Q: The site on (R)-mandelonitrile lyase mixes hydrophobic side chains with acids and lysines across strands and loops, so a binder has to cover greasy surface while accommodating the charges around it. How does a nanobody manage that?

The target sequence is: MWASNGDINASGGLVTFEPGARSAWHTHPYGQYLMVTSGVGLIQEWGKPIREIHPGDVVWCPPDVKHWHGASPATAMTHLAVTGTVDGKNAEWLEKVTDDQYNDR

The starting nanobody is: QVQLQESGGGLVQPGGSLRLSCAASGFPISSSAMSWVRQAPGEGREWVSDITSIRGATFYADSVKGRFTIARDNVKNTLYLLMDSLKSDDTAVYYCARIPPLDGNENEDPKVHWGQGTQVTVSS

This is the structural model for those sequences.
């Protein structure tokens, strides 16, 4: 995990979701790359269907796109996140993802 | 202390328009994501719209997209919901909500601050 600095405006982190766990809906005002390292992940952009993500996949989350990500119901999922970060800010968290939204696959 | 006070609800005919206001105090509305959420009789709360603080991006539930507009006035510290082409299904109590920044704990639910709500009734 690393913080942004004056030359690289990105932070990094390794994130693990337990089976069935997921983030709230959110945006990354400066964008984010995800790289799945293990397990089966789920990701959904607002207005689009949920899709699976697998180890080795690299996903671009553009600025101002409302989305969530997490683990499938059956497995944990780990990913590296490389997130655009300016003045220590890299995300805007919104409402909770409901069980109905998570299960709409 | 954070307070949110909604106003502007009322009785309106189908196809009509309303403008809801949410006066905020205790924080600048420019500092937090803000949302409108509604609750129809006998139902749970349904998210309607968000506006983000950093970039001002807006998002809408499919049921209201193209008909509703979220906006904020940072000078008046007031959030708005402009509702056009109202339908009977839009009948609900409408709540203004503040979603404060999280400390980076993705597994915790956001601590939402709610207003008291304003009744919107679309009568056929």
């Amino acid at each position: 995990m690393w913080a942004s600095n004056g030359d690289i405006n990105a932070s990094g982190g390794l994130v693990t979701f337990e089976p069935g766990a997921r983030s709230a809906w959110h945006t990354h005002p400066y964008g984010q790359y995800l790289m799945v390292t293990s397990g089966v992940g789920l990701i959904q952009e607002w207005g689009k269907p949920i899709r699976e993500i697998h180890p080795g996949d690299v996903v671009w989350c553009p600025p101002d796109v409302k989305h969530w990500h997490g683990a499938s119901p059956a497995t944990a999922m780990t990913h590296l996140a490389v997130t655009g970060t300016v003045d220590g800010k890299n995300a805007e968290w919104l409402e909770k993802v409901t069980d109905d939204q998570y299960n709409d696959r | 202390q954070v307070q949110l006070q909604e106003s502007g609800g009322g009785l309106v005919q189908p196809g009509g328009s309303l403008r809801l206001s949410c006066a905020a105090s205790g924080f600048p509305i420019s500092s937090s994501a803000m949302s409108w959420v509604r609750q129809a009789p006998g139902e749970g709360r349904e998210w309607v719209s968000d506006i983000t603080s950093i970039r001002g991006a807006t998002f809408y539930a499919d049921s209201v997209k193209g008909r509703f507009t979220i906006a904020r006035d940072n000078v008046k510290n007031t959030l708005y919901l402009l509702m056009d082409s109202l339908k009977s299904d839009d009948t609900a109590v409408y709540y203004c909500a503040r979603i404060p920044p999280l400390d980076g704990n993705e597994n915790e639910d956001p601590k939402v601050h709610w207003g008291q709500g304003t009744q919107v009734t679309v009568s056929s």

A: Every structure and outcome here is a prediction, and none rests on a binding measurement. At the start, the binder's CDR2 lies against target P29, D64, K66 and E92, while CDR3 reaches target W93, L94 and K96. Numbering runs sequentially along each chain, without an antibody scheme. Each variant is built from the best design so far, called the reference, and compared with it.

Q: What does swapping N to G at position 107 in CDR3 do?

A: The asparagine only grazes target F17. Predicted binding is essentially unchanged, so the reference stays. Glycine grazes the same ring, suggesting that this side chain contributes little in the starting design.

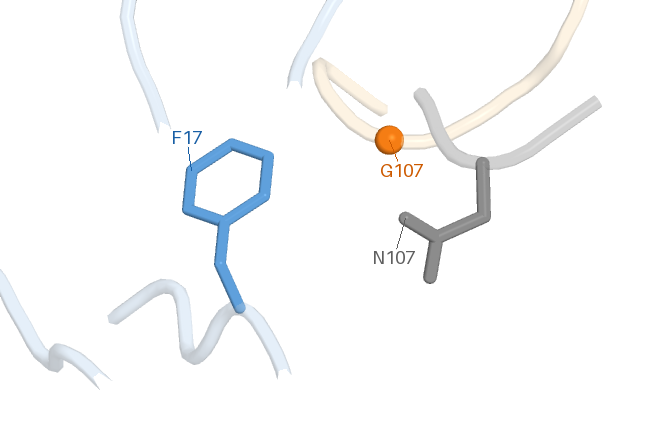
N to G at position 107 beside target F17, with the old side chain gray, the new one orange and target residues blue. Dashes in these pictures mark polar contacts in a single prediction; the discussion ignores those that don't recur across predictions.

Q: And I to Q at position 99, also in CDR3?

A: The isoleucine rests on target L94. The variant comes out level in the prediction and is set aside. Glutamine still lies against L94, so that contact apparently does not require a purely hydrocarbon side chain.

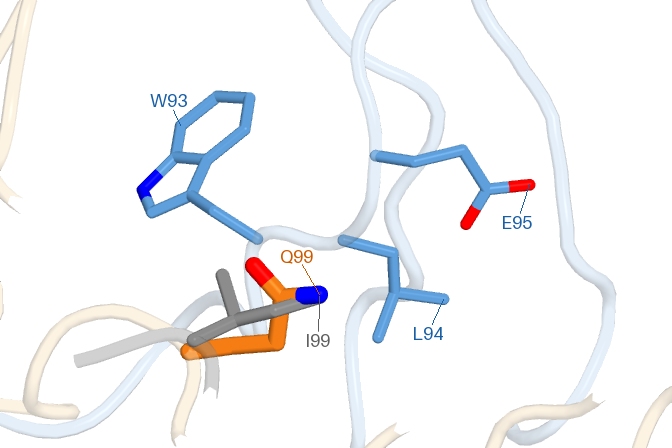
I to Q at position 99, with target W93, L94 and E95.

Q: What about I to R at position 54 in CDR2?

A: I54 sits against target P29, K89 and E92, with a backbone hydrogen bond to E92. The swap is predicted to diminish binding, so isoleucine stays. Arginine keeps the backbone bond and P29 and hydrogen-bonds to target Y30, but no longer packs against K89 or E92. A long, positive side chain may be a poor fit so near a lysine.

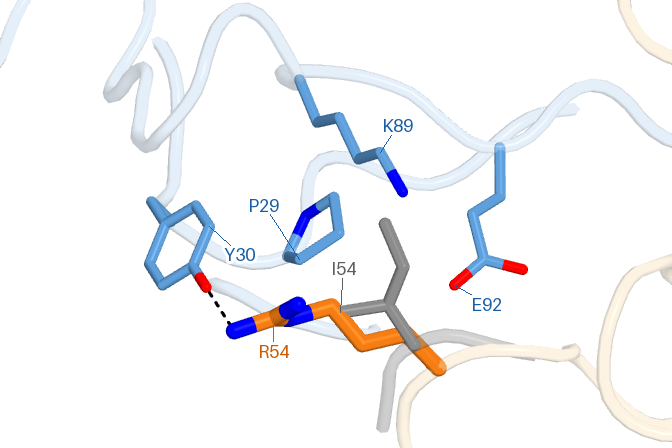
I to R at position 54, with target P29, Y30, K89 and E92.

Q: How does I to Y at position 99 fare?

A: Isoleucine's partner here is target L94. This variant comes out ahead in the prediction and becomes the reference. Tyrosine spans target W93, L94 and E95, although binder F59 loses touch with L94. The broad ring probably helps by covering more of this strand.

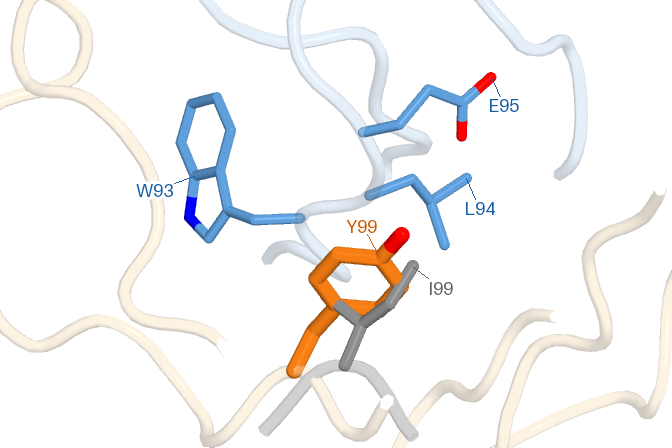
I to Y at position 99, with target W93, L94 and E95.

Q: What happens with D to L at position 50 in CDR2?

A: D50 forms a salt bridge with target K66 and touches L94, but lies close to the like charge of E95. The variant is far less likely to bind, by the model, and is dropped. It has no reliably predicted pose, so its contacts are unknown. Losing the salt bridge plausibly costs much more than easing the repulsion gains.

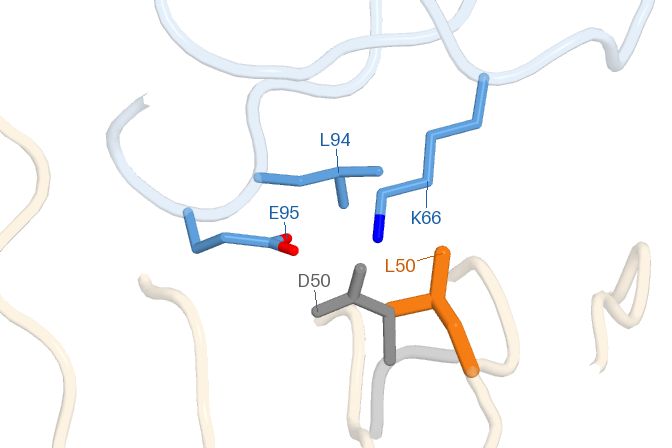
D to L at position 50, with target K66, L94 and E95.

Q: And S to K at position 53 in the same loop?

A: Serine hydrogen-bonds to target E92 through both backbone and side chain. The lysine variant is predicted to bind worse, so the reference holds. The backbone bond survives, but lysine merely leans on E92 without forming a salt bridge. It may be bringing bulk and charge into the interface with little in return.

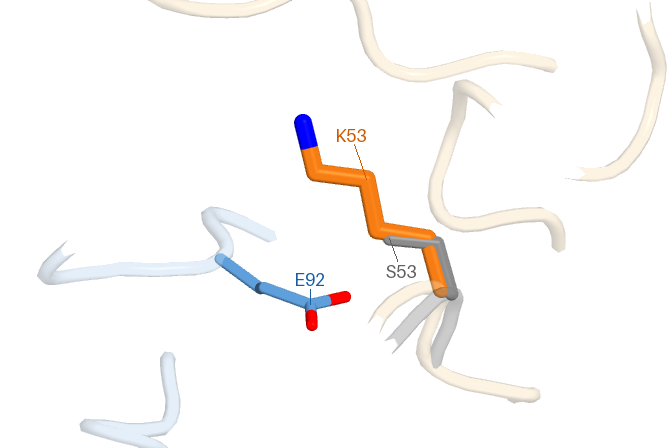
S to K at position 53, with target E92.

Q: Suppose the swaps come together: S to Y at position 53, R to N at 55, Y to K at 99 and P to I at 110?

A: In the reference, S53 bonds to target E92, and R55 pairs with target D64 and bonds to the backbone of P29. Y99 covers target W93 through E95, and P110 touches target A24. The combination comes out behind in the prediction and is not kept. N55 trades the salt bridge for a hydrogen bond, K99 touches only target L94, Y53 lacks the side-chain bond to target E92, and I110 shifts to target W93. Any of these could contribute.

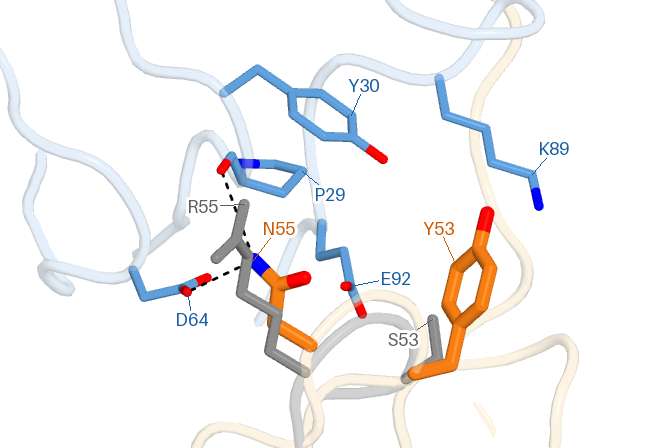
R to N at position 55 and S to Y at position 53, with target P29, Y30, D64, K89 and E92.

Q: What about D to K at position 50?

A: The aspartate sits between its salt-bridge partner, target K66, and the acidic E95. This swap is predicted to diminish binding sharply, and D50 stays. The model cannot place the variant with confidence. Lysine could in principle pair with E95, but this result and the leucine one suggest that complementing K66 matters more.

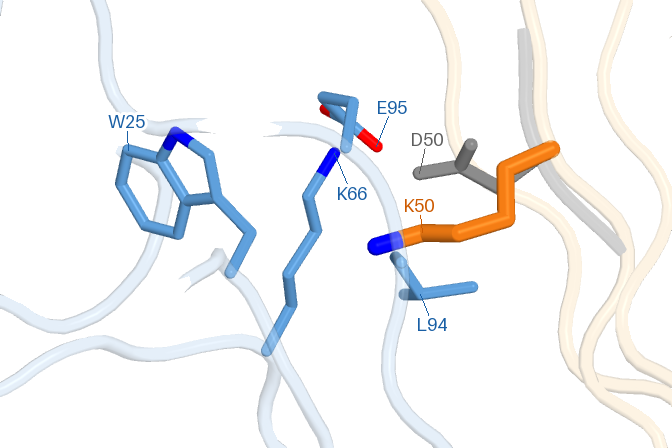
D to K at position 50, overlaid on the reference pose, with target W25, K66, L94 and E95.

Q: What comes of E to D at position 106 in CDR3?

A: E106 lies against target V15 and W93 and hydrogen-bonds to Q32. The variant is about as likely to bind, by the model, and the reference is unchanged. The shorter acid keeps only W93, so the other contacts seem to add little.

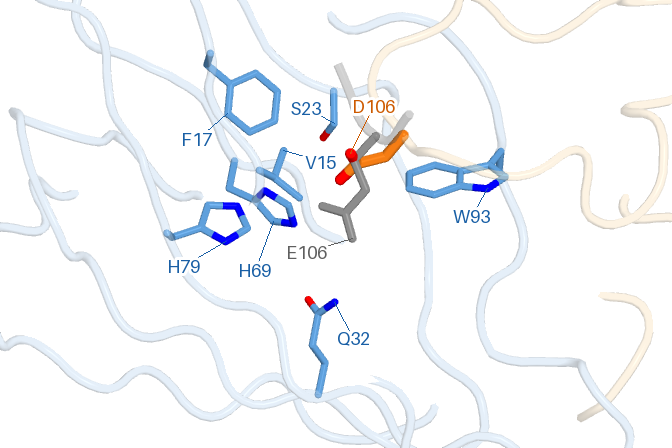
E to D at position 106, with target residues including V15, Q32 and W93.

Q: How about A to P at position 33, S to A at 53, P to V at 100 and K to E at 111, all at once?

A: A33, in CDR1, only brushes target E92, W93 and L94, while S53 has its hydrogen bonds to E92. Binder P100 and K111 make no lasting target contact. The set is predicted to boost binding, and all four swaps enter the reference.

P33 now settles against target E92 and L94, A53 keeps the backbone bond, and binder P110 gains contact with target W93. Closer packing by proline is a plausible reason, but no swap is isolated. The serine hydroxyl appears dispensable, at least in this company.

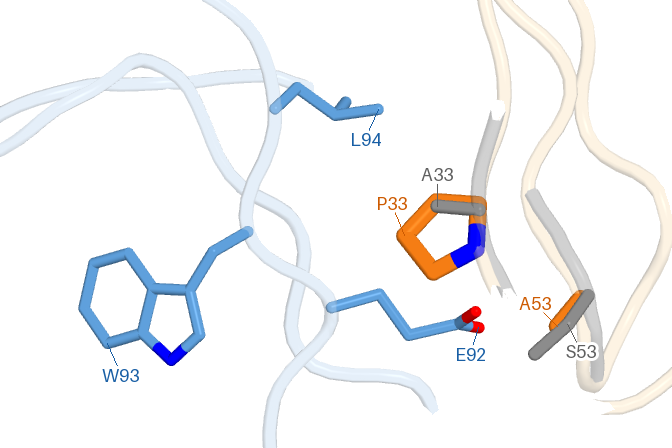
A to P at position 33 and S to A at position 53, with target E92, W93 and L94.

Q: And L to V at position 102 in CDR3?

A: Leucine touches target W93. The prediction hardly moves, and L102 remains. Valine has no persistent target contact, a loss perhaps tolerated because other CDR3 residues still cover W93.

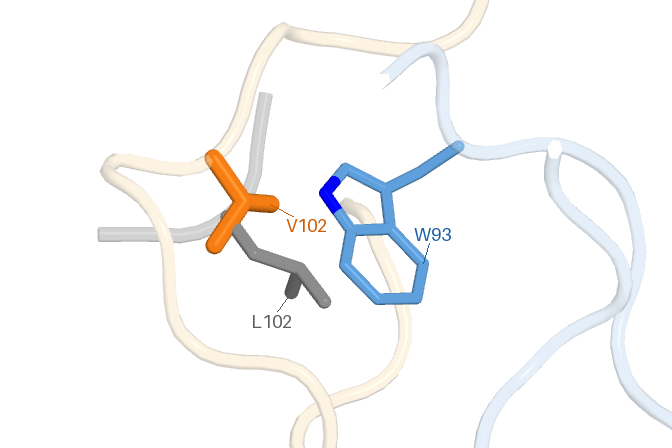
L to V at position 102, with target W93.

Q: What does Y to T at position 99 do?

A: The tyrosine lies along target W93, L94 and E95. With threonine the design is less likely to bind, by the model, so tyrosine is retained. T99 reaches W93 and L94 but misses E95, which supports the idea that the ring's wider coverage matters.

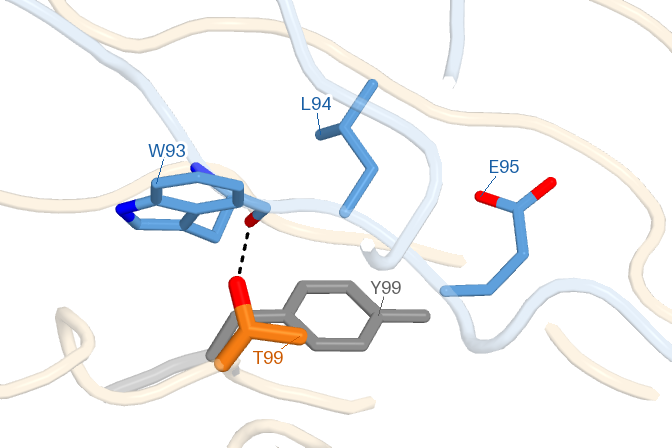
Y to T at position 99, with target W93, L94 and E95.

Q: And I to V at position 54?

A: Isoleucine still contacts target P29, K89 and E92. The two designs come out about even in the prediction, leaving the reference in place. Valine loses K89 but keeps the rest, including the backbone bond. Arginine's setback therefore probably reflects its charge or length more than the missing K89 contact.

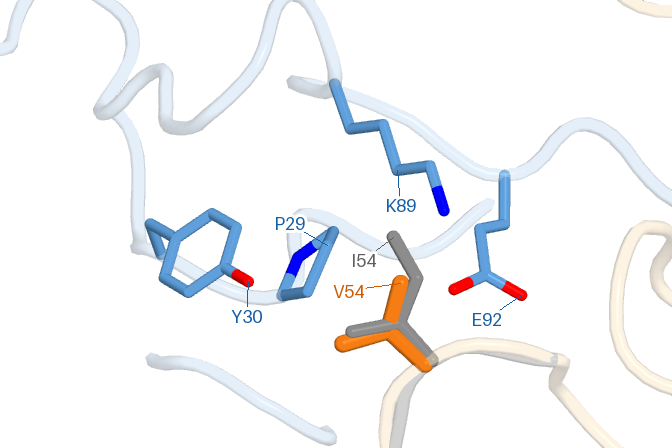
I to V at position 54, with target P29, Y30, K89 and E92.

Q: What of combining P to F at position 33, F to A at 59, E to T at 106 and P to Y at 110?

A: P33 meets target E92 and L94, F59 meets target T27 and K66, and E106 and P110 share target W93, with E106 also reaching V15. The variant comes out far behind in the prediction and is discarded. No dependable pose emerges, so contacts cannot explain it. Crowding from the new rings and removal of the F59 ring are both possible causes.

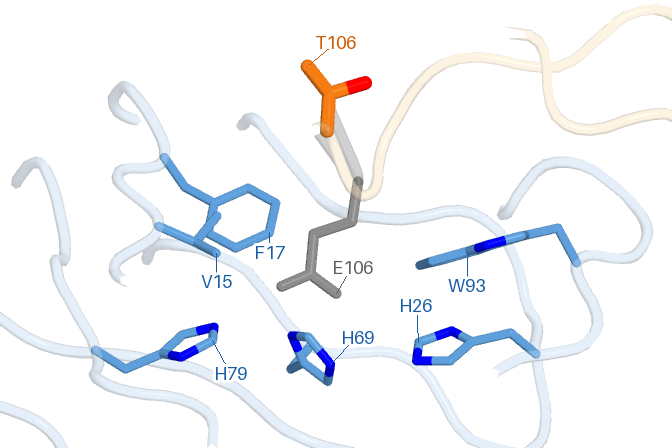
E to T at position 106, overlaid on the reference pose, with target residues including V15, F17 and W93.

Q: How does F to E at position 59 in CDR2 fare alone?

A: The phenyl ring rests on target T27 and K66. The variant is predicted to bind worse, so F59 stays. Glutamate hydrogen-bonds to target W46 and touches K66 without a salt bridge. The T27 contact goes, as does the hydrogen bond from binder W47 to target E95. This spot seems to prefer a nonpolar face, perhaps because binder D50 already answers the lysine's charge.

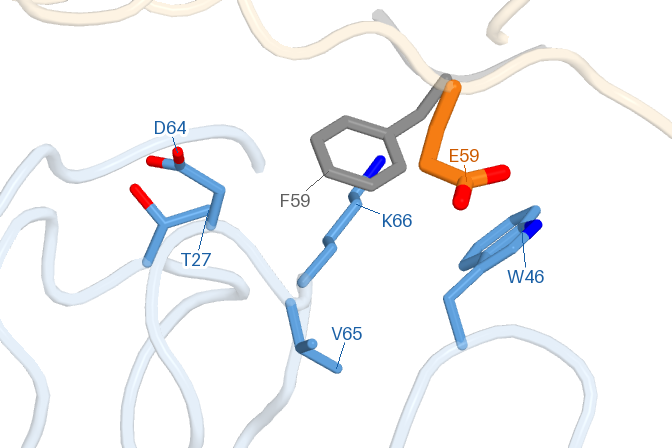
F to E at position 59, with target T27, W46, D64, V65 and K66.

Q: What about P to L at position 33, T to H at 52, I to K at 54 and E to F at 106 together?

A: P33 contacts target E92 and L94, and T52 skims target T27 and E92. I54 sits on target P29, K89 and E92, and E106 on target V15 and W93. The variant is predicted to bind far worse and is not carried forward. Its placement is too uncertain to read contacts from. Several larger side chains around target E92 might crowd it, but no single swap can be blamed.

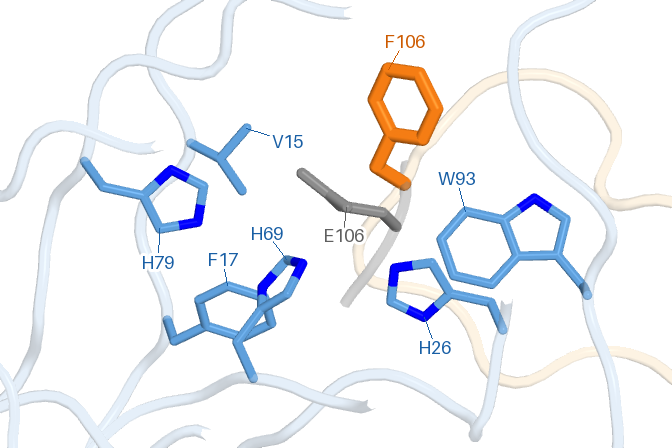
E to F at position 106, with target residues including V15, F17 and W93.

Q: And A to V at position 57 in CDR2?

A: Alanine lies against target D64. The valine variant is more likely to bind, by the model, and becomes the reference. Its partner is still D64, so the contacts offer no clear explanation, though the extra methyl groups may fit more snugly.

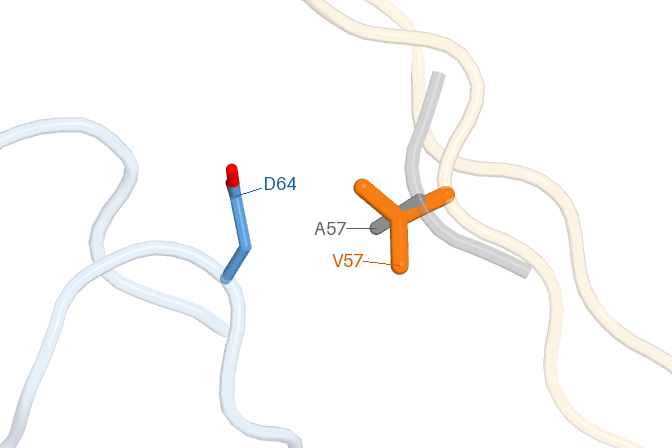
A to V at position 57, with target D64.

Q: Which design is best overall?

A: This valine variant, which comes out far ahead of the start in the prediction and has a confidently modelled interface. It carries P33, A53, V57, Y99, V100 and E111.

Its sequence is: QVQLQESGGGLVQPGGSLRLSCAASGFPISSSPMSWVRQAPGEGREWVSDITAIRGVTFYADSVKGRFTIARDNVKNTLYLLMDSLKSDDTAVYYCARYVPLDGNENEDPEVHWGQGTQVTVSS

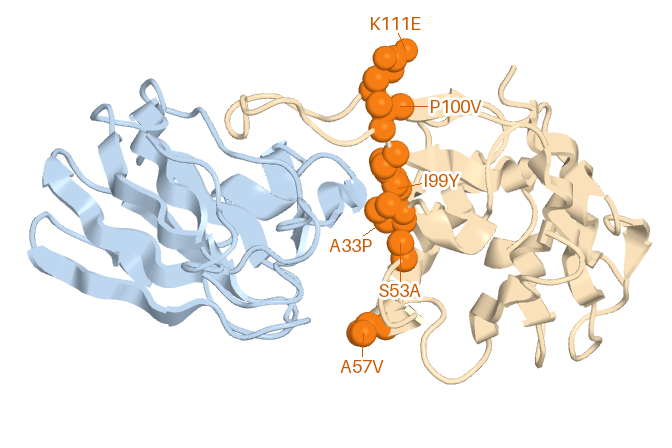
The final complex, with the target pale blue, the binder pale orange and side chains that differ from the start as orange spheres.

Q: What does this target want from a binder?

A: The predictions favor an acid at binder position 50 to pair with target K66, a nonpolar ring at 59 against target T27 and K66, and tyrosine at 99 along target W93 to E95. They also favor branched hydrophobic residues at 54, beside target P29, and at 57, beside target D64. Compact residues at 33 and 53 suit the surface around target E92, though they succeed only as part of a set. The best model keeps backbone bonds from 53 and 54 to E92, plus salt bridges from R55 to target D64 and D109 to target K96, neither tested alone.

Binder positions 102, 106 and 107 each tolerate a smaller side chain. The predictions argue against removing the acid at 50, putting long positive side chains at 53 or 54, replacing the rings at 59 and 99, or adding bulk at several interface positions at once.